# Designing a nanobody against Cmr5

The target is Cmr5, a protein associated with the type III-B CRISPR RAMP module in Pseudomonadota, and the sequence here may be one domain of it. All structures and outcomes below are computed, and none comes from a binding experiment.

Target sequence: MQTLQQLRAKHALQKVQELVPLREGDKHKARASELPFMIHANGLGQAAAFFRSKDKDGYPEVYAVLDSWLRSEGRPFSGKPDLLTAITTCDMHTYRLAQAEAMHYMDWVKKFAKAYL

Starting nanobody: QVQLVESGGGLVQAGGSLRLSCAASGRTDDIDTMAWFRQAPGKEREFVAAVGRRGNTNYADSVKGRFTISRDNAKNTVFLQMNSLKPEDTAVYYCAARSYDSRRLSEDYFQYWGQGTQVTVSS

Predicted complex (target, then binder):
């Protein structure tokens, strides 16, 4: 059995390593730093929608990284078809949990992006 | 993490048909888009067709109406049905995959690649 912090780190490391072959490390690092900032400043919903609206420069890949975590087993959006559908259909309690969880998880993604990309 | 294995290539006469398969293994629940690319002798690798998790498809203009991409999510397999084959279709065909949705279809946007299968179309 692992702690939640270990599970976050394990998933984040795996997802960051999957970005290496794309050879866009500078863009992925930038987006991984921007996403948690944008969640803090504008909320999970607006940050996710902005990232999903872009189709290059690392936005789709980093959106997918967060999406994959929040919808994994035991996470706030488990069982939902995608991140934006989950955000727009969940109640306020679940939304607030998902936003807090996104901040914790993206801290690992940001650190591993700096370390490995 | 994701391994892709192509099969179904071979030699066929012009006007004939072939069906390519690509089986994915490993962490296949993360795959969003599967695609086929091809590389003819002396040319750069080019996009052929893609299919997303939701069944949305895209085709290169040169193969529209002749090729059909399809996907069996239960078996993590993508297929390329190639009809009305021409000598210009001769190439090594590569299966590719990625874990995210994007409208970009150049090879730079795909994370995982198979080793390729040869398709040769004779006159």
């Amino acid at each position: 059995m692992q702690t939640l912090q270990q599970l976050r780190a394990k998933h984040a490391l795996q997802k960051v390593q999957e970005l290496v072959p794309l050879r866009e490390g500078d863009k992925h690092k930038a987006r991984a730093s921007e996403l948690p900032f944008m969640i803090h400043a504008n909320g999970l919903g607006q940050a996710a929608a902005f990232f999903r609206s872009k189709d290059k420069d690392g936005y789709p890949e980093v959106y997918a990284v967060l999406d994959s975590w929040l919808r994994s087993e035991g996470r706030p959006f488990s069982g939902k078809p995608d991140l934006l559908t989950a955000i727009t259909t969940c109640d306020m309690h679940t939304y607030r949990l998902a936003q807090a969880e996104a901040m914790h998880y993206m801290d690992w993604v940001k650190k591993f992006a700096k370390a490995y990309l | 993490q994701v391994q892709l294995v192509e099969s179904g290539g071979g030699l066929v006469q012009a006007g004939g048909s072939l069906r390519l398969s690509c089986a994915a293994s490993g962490r296949t629940d993360d795959i969003d888009t599967m695609a086929w690319f091809r590389q003819a002798p002396g040319k750069e690798r080019e996009f052929v067709a893609a299919v997303g998790r939701r069944g949305n498809t895209n085709y290169a203009d040169s193969v529209k109406g002749r090729f059909t991409i399809s996907r069996d999510n239960a078996k993590n397999t993508v297929f390329l049905q190639m009809n009305s084959l021409k000598p210009e279709d001769t190439a090594v065909y590569y299966c590719a995959a990625r874990s995210y949705d994007s409208r970009r279809l150049s090879e730079d946007y795909f994370q995982y690649w198979g080793q390729g299968t040869q398709v040769t179309v004779s006159s």

Residues are numbered sequentially along each chain, without an antibody numbering scheme.

The starting nanobody sits against a largely helical surface. In its CDR3 loop, Tyr100 rests against target Pro60 and Glu61, Asp101 forms a salt bridge with target Arg52, and Ser102 and Arg104 meet the target's loop residue Asp55. Binder Gln111 hydrogen-bonds to the backbone of target Glu18 and leans on Leu22.

In CDR1, Arg27 engages target Gln14 and Glu18, while Asp30 pairs with target Lys15 but lies near the like charge of Glu18. In CDR2, Arg54 pairs with target Asp82, and Arg53 sits close to the similarly positive target Arg71.

Each variant is made from, and compared with, the best design so far, called the baseline.

## Asp101Ala

Where does Asp101Ala belong: stronger binder, weaker binder or no change?

Stronger binder, by prediction, and it becomes the baseline. The aspartate's salt bridge with target Arg52 disappears, and alanine only grazes Arg52 and Pro60. In CDR1, Arg27 loses its salt bridge with target Glu18 but hydrogen-bonds to His11, and Asp30 gains a hydrogen bond to target Ser68. Charged groups are costly to strip of water, so the aspartate may not have been paying its way, or its removal may let the nanobody settle differently.

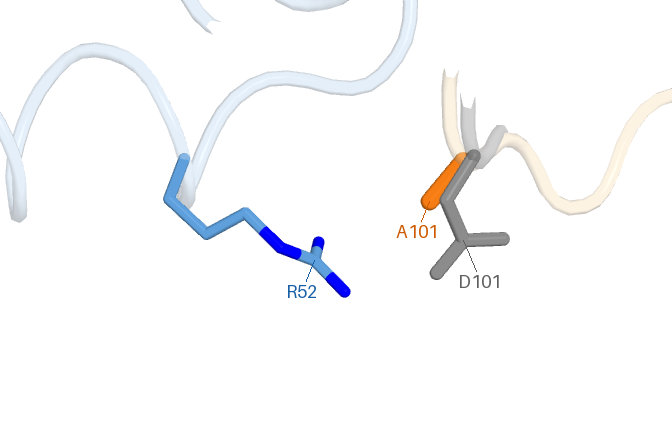
Asp101Ala beside target Arg52, with the old side chain in gray, the new one in orange and the target's residues in blue. Throughout, dashed lines are the polar contacts of just the one model drawn; the text goes by what most predictions agree on, which may be fewer bonds.

## Tyr100Phe

True or false: Tyr100Phe weakens predicted binding?

False: predicted binding becomes far stronger, and the mutation is carried forward. In the baseline, this CDR3 tyrosine lies against target Leu22, Pro60 and Glu61, and phenylalanine keeps the same partners. Elsewhere, binder Arg103 loses a salt bridge with target Asp55. These contacts do not explain so large a gain. One possibility is that the patch suits a nonpolar ring but offers nothing to tyrosine's hydroxyl.

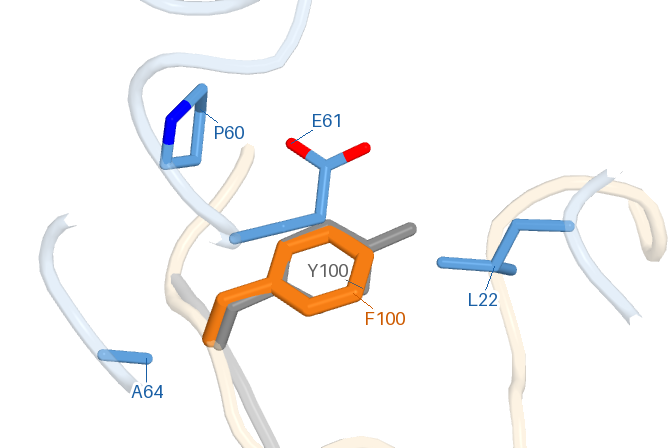
Tyr100Phe with target Leu22, Pro60, Glu61 and Ala64.

## Asp30Glu

A quick check on Asp30Glu: gain, loss or wash?

A large predicted loss, so Asp30 stays. This CDR1 aspartate forms a salt bridge with target Lys15 and a hydrogen bond with Ser68. Glutamate keeps the charge and adds one carbon, yet the variant cannot be placed reliably on the target. The likely lesson is that reach matters as well as charge.

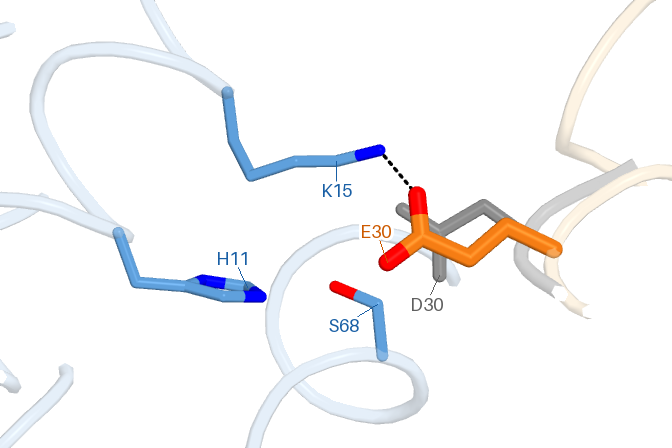
Asp30Glu with target His11, Lys15 and Ser68.

## Phe100Leu

If the Phe100Leu variant were built, would it outbind the baseline?

Probably not; it is predicted to fall far short and is dropped. Phenylalanine covers target Leu22, Pro60 and Glu61, whereas leucine yields no dependable model of the complex. Leucine is also hydrophobic, but it is shorter and branched, and presumably cannot replace the ring's broad, flat face.

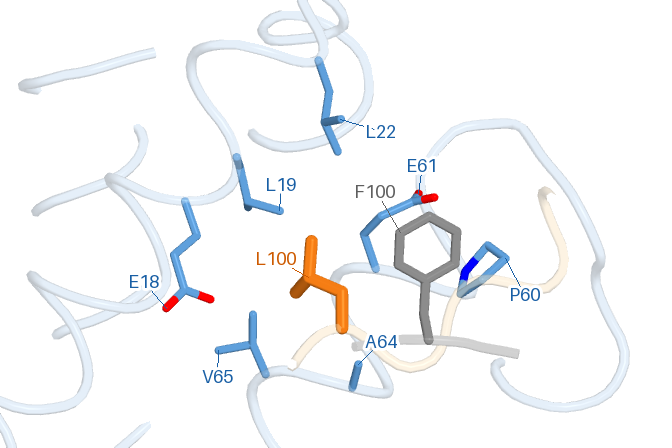
Phe100Leu with nearby target residues, including Leu22, Pro60, Glu61 and Ala64.

## Phe100Met

Is predicted binding up, down or flat after Phe100Met?

Sharply down, and the baseline keeps Phe100. Methionine is long and flexible enough that it might mold itself to target Leu22, Pro60 and Glu61, but the binding arrangement becomes uncertain. Together with leucine, this suggests that the site needs the shape and rigidity of a ring, beyond simple hydrophobicity.

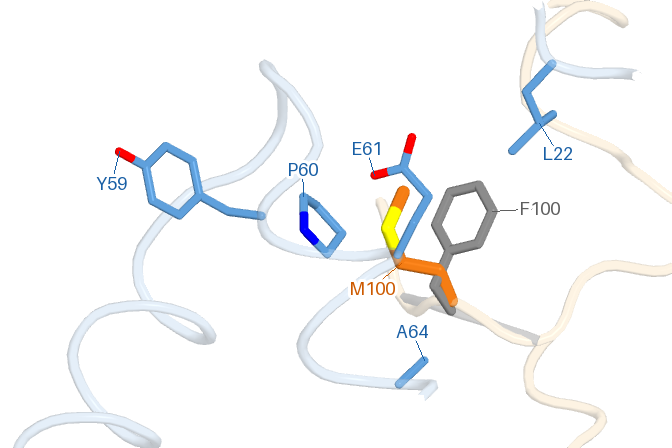
Phe100Met, laid onto the earlier design's pose, with target Leu22, Tyr59, Pro60, Glu61 and Ala64.

## Ser99Tyr

Which bin fits Ser99Tyr: stronger, weaker or unchanged?

Stronger in the prediction, making this the new baseline. The small CDR3 serine hardly reaches target Lys15 and Ala64. Tyrosine nestles among Lys15, Glu18, Leu19, Ala64 and Val65 and hydrogen-bonds to the backbone of Lys15. It appears to fill vacant space between two helical stretches, with a ring for the nonpolar surfaces and a polar group for the backbone.

Binder Ser102 also gains a hydrogen bond to the backbone of target Asp55. The improvement comes despite CDR1 losing its hydrogen bonds from Arg27 to target Gln14 and from Asp30 to target Ser68.

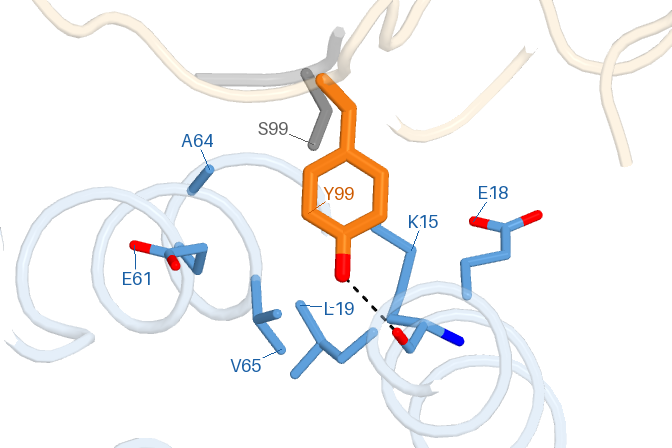
Ser99Tyr with target Lys15, Glu18, Leu19, Glu61, Ala64 and Val65.

## Ser102Tyr

Is it true that Ser102Tyr makes a weaker binder?

True: it is predicted to be much weaker and is not kept. This CDR3 serine hydrogen-bonds to both the backbone and the side chain of target Asp55. With tyrosine, no trustworthy bound structure emerges. The hydroxyl now sits at the far end of a bulky ring, probably too far out to serve such a close partner.

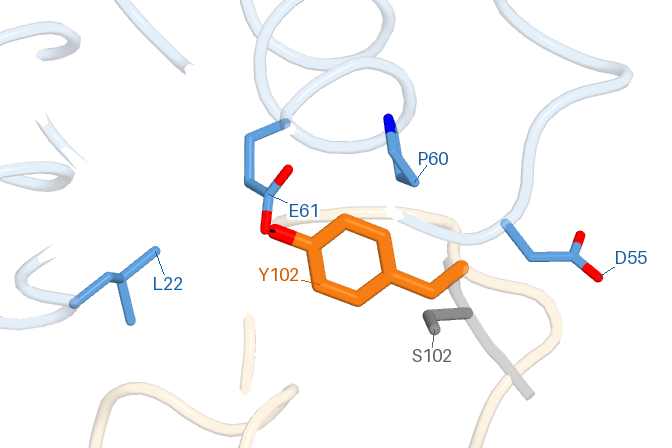
Ser102Tyr with target Leu22, Asp55, Pro60 and Glu61.

## Phe100Val/Tyr109Ile/Phe110Met

Does Phe100Val/Tyr109Ile/Phe110Met come out as a gain, a loss or a wash?

A heavy loss in computed binding, and none of it carries forward. Three CDR3 rings go at once: Phe100, which lies on target Leu22, Pro60 and Glu61, and Tyr109 and Phe110, which only brush Leu22. The variant has no well-defined position on the target. Earlier results make Phe100Val a suspect, but this combination cannot assign the blame.

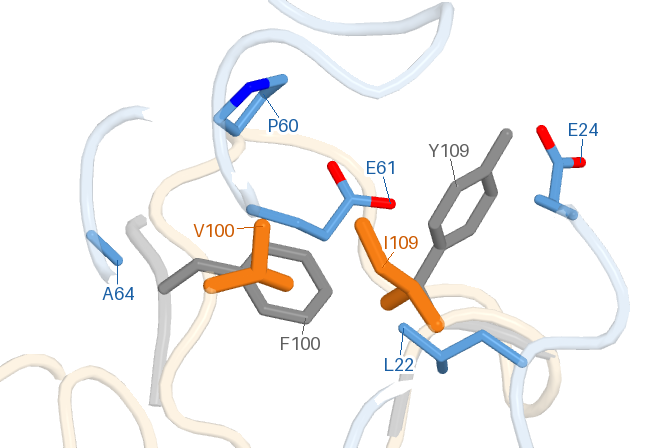
Phe100Val and Tyr109Ile, laid onto the earlier design's pose, with target Leu22, Glu24, Pro60, Glu61 and Ala64.

## Ser102Asn

Would a nanobody carrying Ser102Asn beat the baseline?

Probably not; its predicted binding is far poorer, so serine remains. Asparagine could in principle replace serine's hydrogen bonds to target Asp55, but the modelled complex is unreliable. Since both a modest amide and a large ring fare badly, the position seems to need a very short polar side chain.

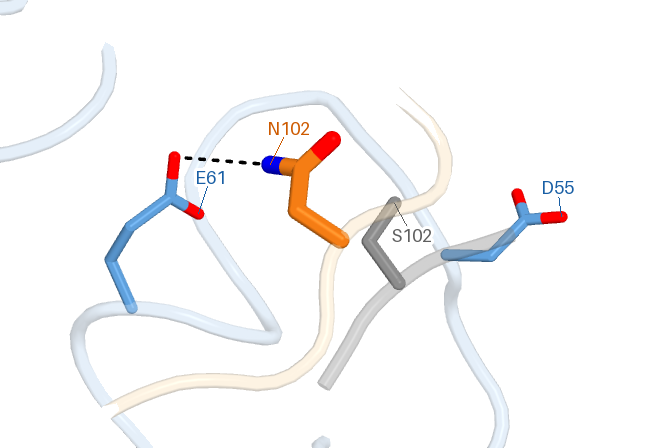
Ser102Asn with target Asp55 and Glu61.

## Phe110Val

After Phe110Val, does predicted binding rise, fall or hold?

It falls steeply, and the mutation is discarded. Phe110 makes only glancing contact with target Leu22, yet with valine the nanobody finds no convincing placement. Target contacts do not account for this. Phe110 may support the CDR3 loop from within, a job that small, branched valine could do poorly.

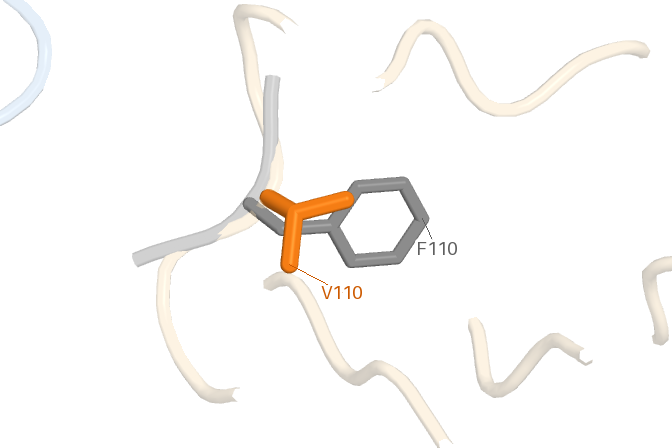
Phe110Val, with no target residue close enough to be drawn.

## Asp30Ser/Tyr99Asn/Phe100Tyr

How does Asp30Ser/Tyr99Asn/Phe100Tyr sort: stronger, weaker or no change?

Much weaker, as computed, and the baseline stands. The mutations remove the charge that pairs with target Lys15, take away the ring lying among Lys15, Glu18, Leu19, Ala64 and Val65, and restore the hydroxyl beside target Leu22, Pro60 and Glu61. How the variant would sit is unclear. Each change could plausibly hurt, and their shares cannot be separated.

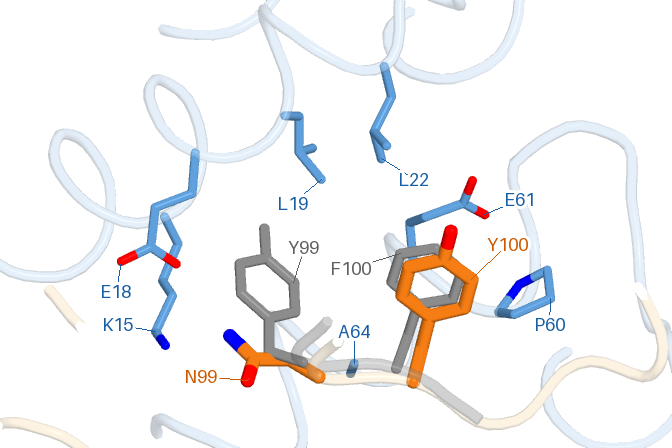
Tyr99Asn and Phe100Tyr with target residues including Lys15, Glu18, Leu19, Leu22, Pro60 and Glu61.

## Phe100Lys

True or false: Phe100Lys lowers predicted affinity?

True, by a wide margin, so Phe100 stays. Lysine might seem a good partner for target Glu61, but no credible complex results. It gives up the ring's contact with Leu22, Pro60 and Glu61 and brings a charge to a partly nonpolar patch. As with leucine and methionine, the missing ring is the likely problem.

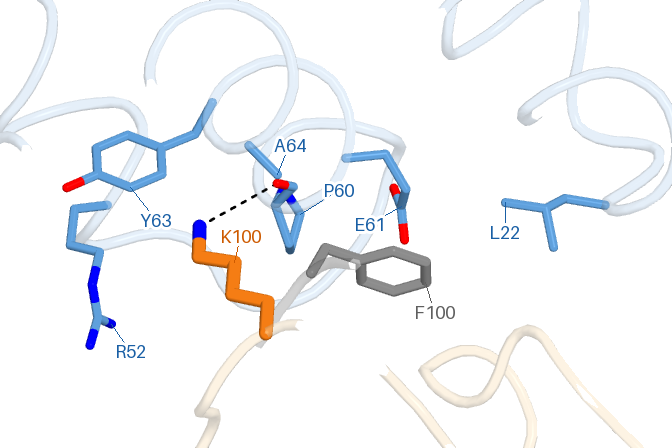
Phe100Lys with target Leu22, Arg52, Pro60, Glu61, Tyr63 and Ala64.

## Phe110Met

Gain, loss or wash for Phe110Met on its own?

A wash in predicted binding, and the baseline retains phenylalanine. Methionine skims target Leu22 just as the ring does. New hydrogen bonds link binder Arg27 to target Gln14 and binder Tyr109 to target Glu61, and binder Arg104 forms a salt bridge with target Glu24, all without clear benefit.

Methionine may supply supporting bulk that valine lacks. Its neutrality also points to Phe100Val or Tyr109Ile as the trouble in the earlier combination.

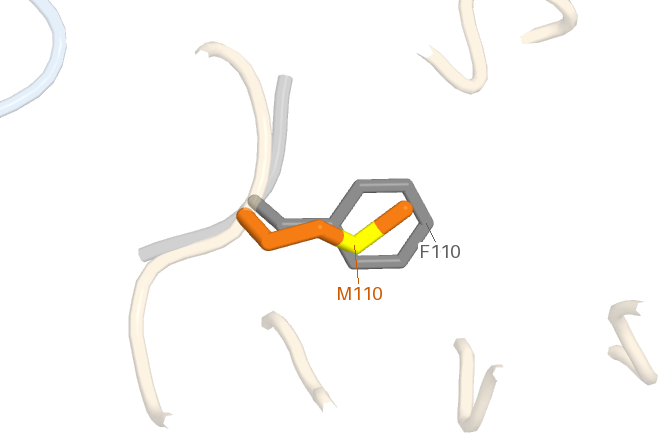
Phe110Met, with no target residue near enough to appear.

## Gln111Trp

Assuming Gln111Trp were made, would it bind better than the baseline?

Probably not; it is expected to trail badly and is set aside. This CDR3 glutamine hydrogen-bonds to the backbone of target Glu18 while resting on Leu22. Tryptophan offers more nonpolar surface, but leaves the nanobody's placement in doubt. Its rigid double ring may be too bulky here, or unable to reproduce the hydrogen bond.

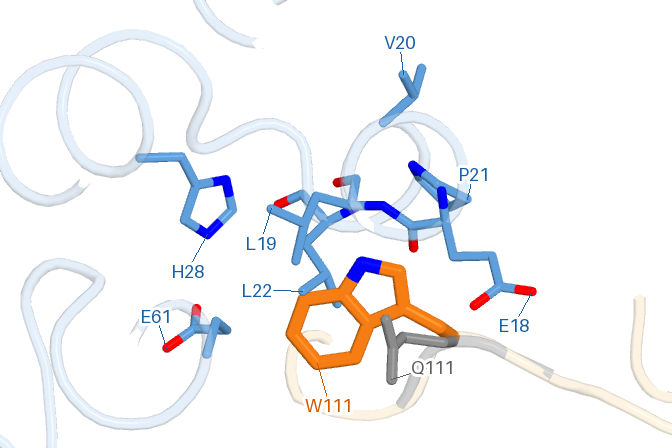
Gln111Trp, laid onto the earlier design's pose, with target residues including Glu18, Leu19, Pro21 and Leu22.

## Arg27Asn/Asp29Ser/Arg103Lys

Up, down or flat: predicted binding after Arg27Asn/Asp29Ser/Arg103Lys?

Up, and all three mutations join the baseline. In CDR1, Arg27 lies against target Gln14, which asparagine scarcely reaches, and position 29 has no lasting target contact before or after. In CDR3, Lys103 keeps arginine's contact with target Asp55, including a hydrogen bond from the binder's backbone.

Elsewhere, binder Ser102 loses its bond to the Asp55 backbone, and binder Arg54 comes near the like charge of target Arg52. The contacts do not explain the gain, and no single mutation can be credited.

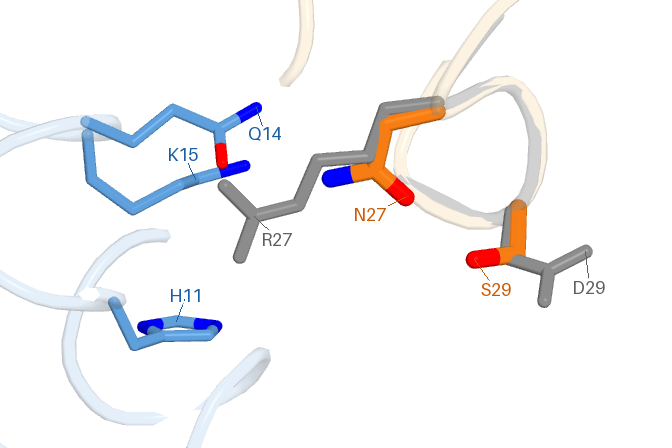
Arg27Asn and Asp29Ser with target His11, Gln14 and Lys15.

## Tyr99Arg

Is Tyr99Arg a stronger binder, a weaker one or no different?

It is predicted to be far weaker, so Tyr99 remains. Arginine lies against target Glu18 and forms a salt bridge with it, but also brings positive charge close to Lys15. Tyrosine's hydrogen bond to the Lys15 backbone and its snug fit with Leu19, Ala64 and Val65 are gone. Binder Gln1 also loses a backbone hydrogen bond to target Glu18. The new charge pair apparently cannot make up for all this.

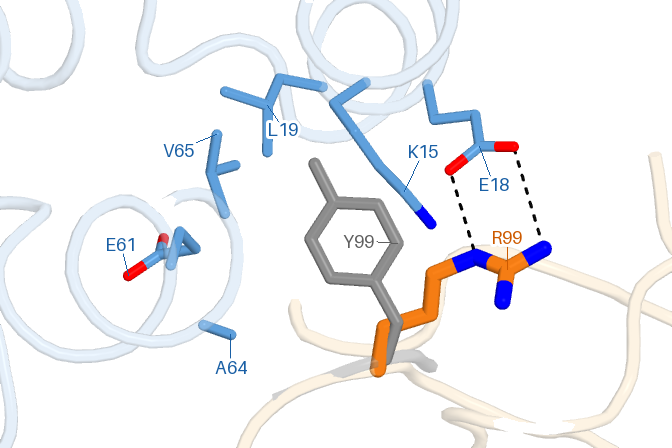
Tyr99Arg with target Lys15, Glu18, Leu19, Glu61, Ala64 and Val65.

## Tyr99Leu

Is it true or false that Tyr99Leu weakens binding?

True in the model, though less severely than arginine, and the baseline is unchanged. Of tyrosine's target partners, leucine keeps only Glu18, losing the Lys15 backbone bond and the wider packing. Binder Arg53 gains a salt bridge with target Asp67, while binder Asp30 moves near the negative target Glu18. Leucine avoids arginine's charge conflict with Lys15 but seems too short to fill the site.

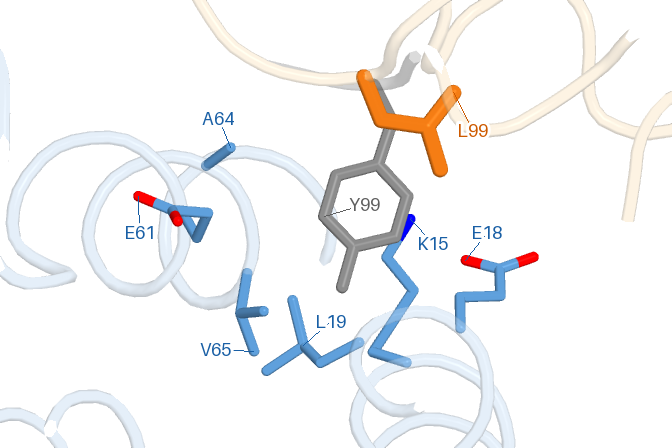
Tyr99Leu with target Lys15, Glu18, Leu19, Glu61, Ala64 and Val65.

## The resulting design

The best design overall carries Arg27Asn/Asp29Ser/Ser99Tyr/Tyr100Phe/Asp101Ala/Arg103Lys. It is predicted to bind far better than the starting nanobody, and its interface is modelled with confidence.

Final sequence: QVQLVESGGGLVQAGGSLRLSCAASGNTSDIDTMAWFRQAPGKEREFVAAVGRRGNTNYADSVKGRFTISRDNAKNTVFLQMNSLKPEDTAVYYCAARYFASKRLSEDYFQYWGQGTQVTVSS

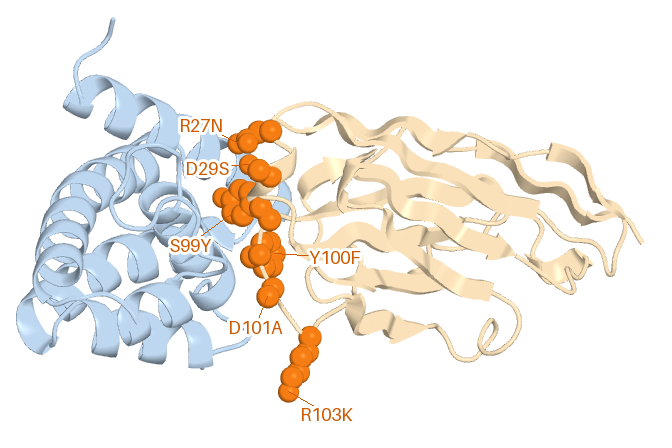
The whole final complex, with the target in pale blue, the binder in pale orange and the side chains that differ from the start as orange spheres.

## What does this target want from a binder?

The predictions favor two neighboring aromatic residues in CDR3. Position 99 does best with tyrosine, which fits among target Lys15, Glu18, Leu19, Ala64 and Val65 and bonds to the Lys15 backbone. Position 100 does best with phenylalanine against target Leu22, Pro60 and Glu61, where even tyrosine is predicted to bind much less well.

Around this core, they favor precisely sized polar side chains on the binder: Asp30 for target Lys15, Ser102 for target Asp55, and Gln111 for the target's Glu18 backbone and Leu22. Binder Gln1 and Tyr112 also contact Glu18, and Lys103 meets Asp55, though their individual contributions are untested. Position 101 prefers alanine to aspartate, and position 110 accepts phenylalanine or methionine but not valine.

The predictions argue against giving up either ring or enlarging the residues at 30, 102 and 111. They also caution against chasing salt bridges at the expense of fit, since predicted binding improves when one is removed at position 101 and falls sharply when arginine supplies one at position 99.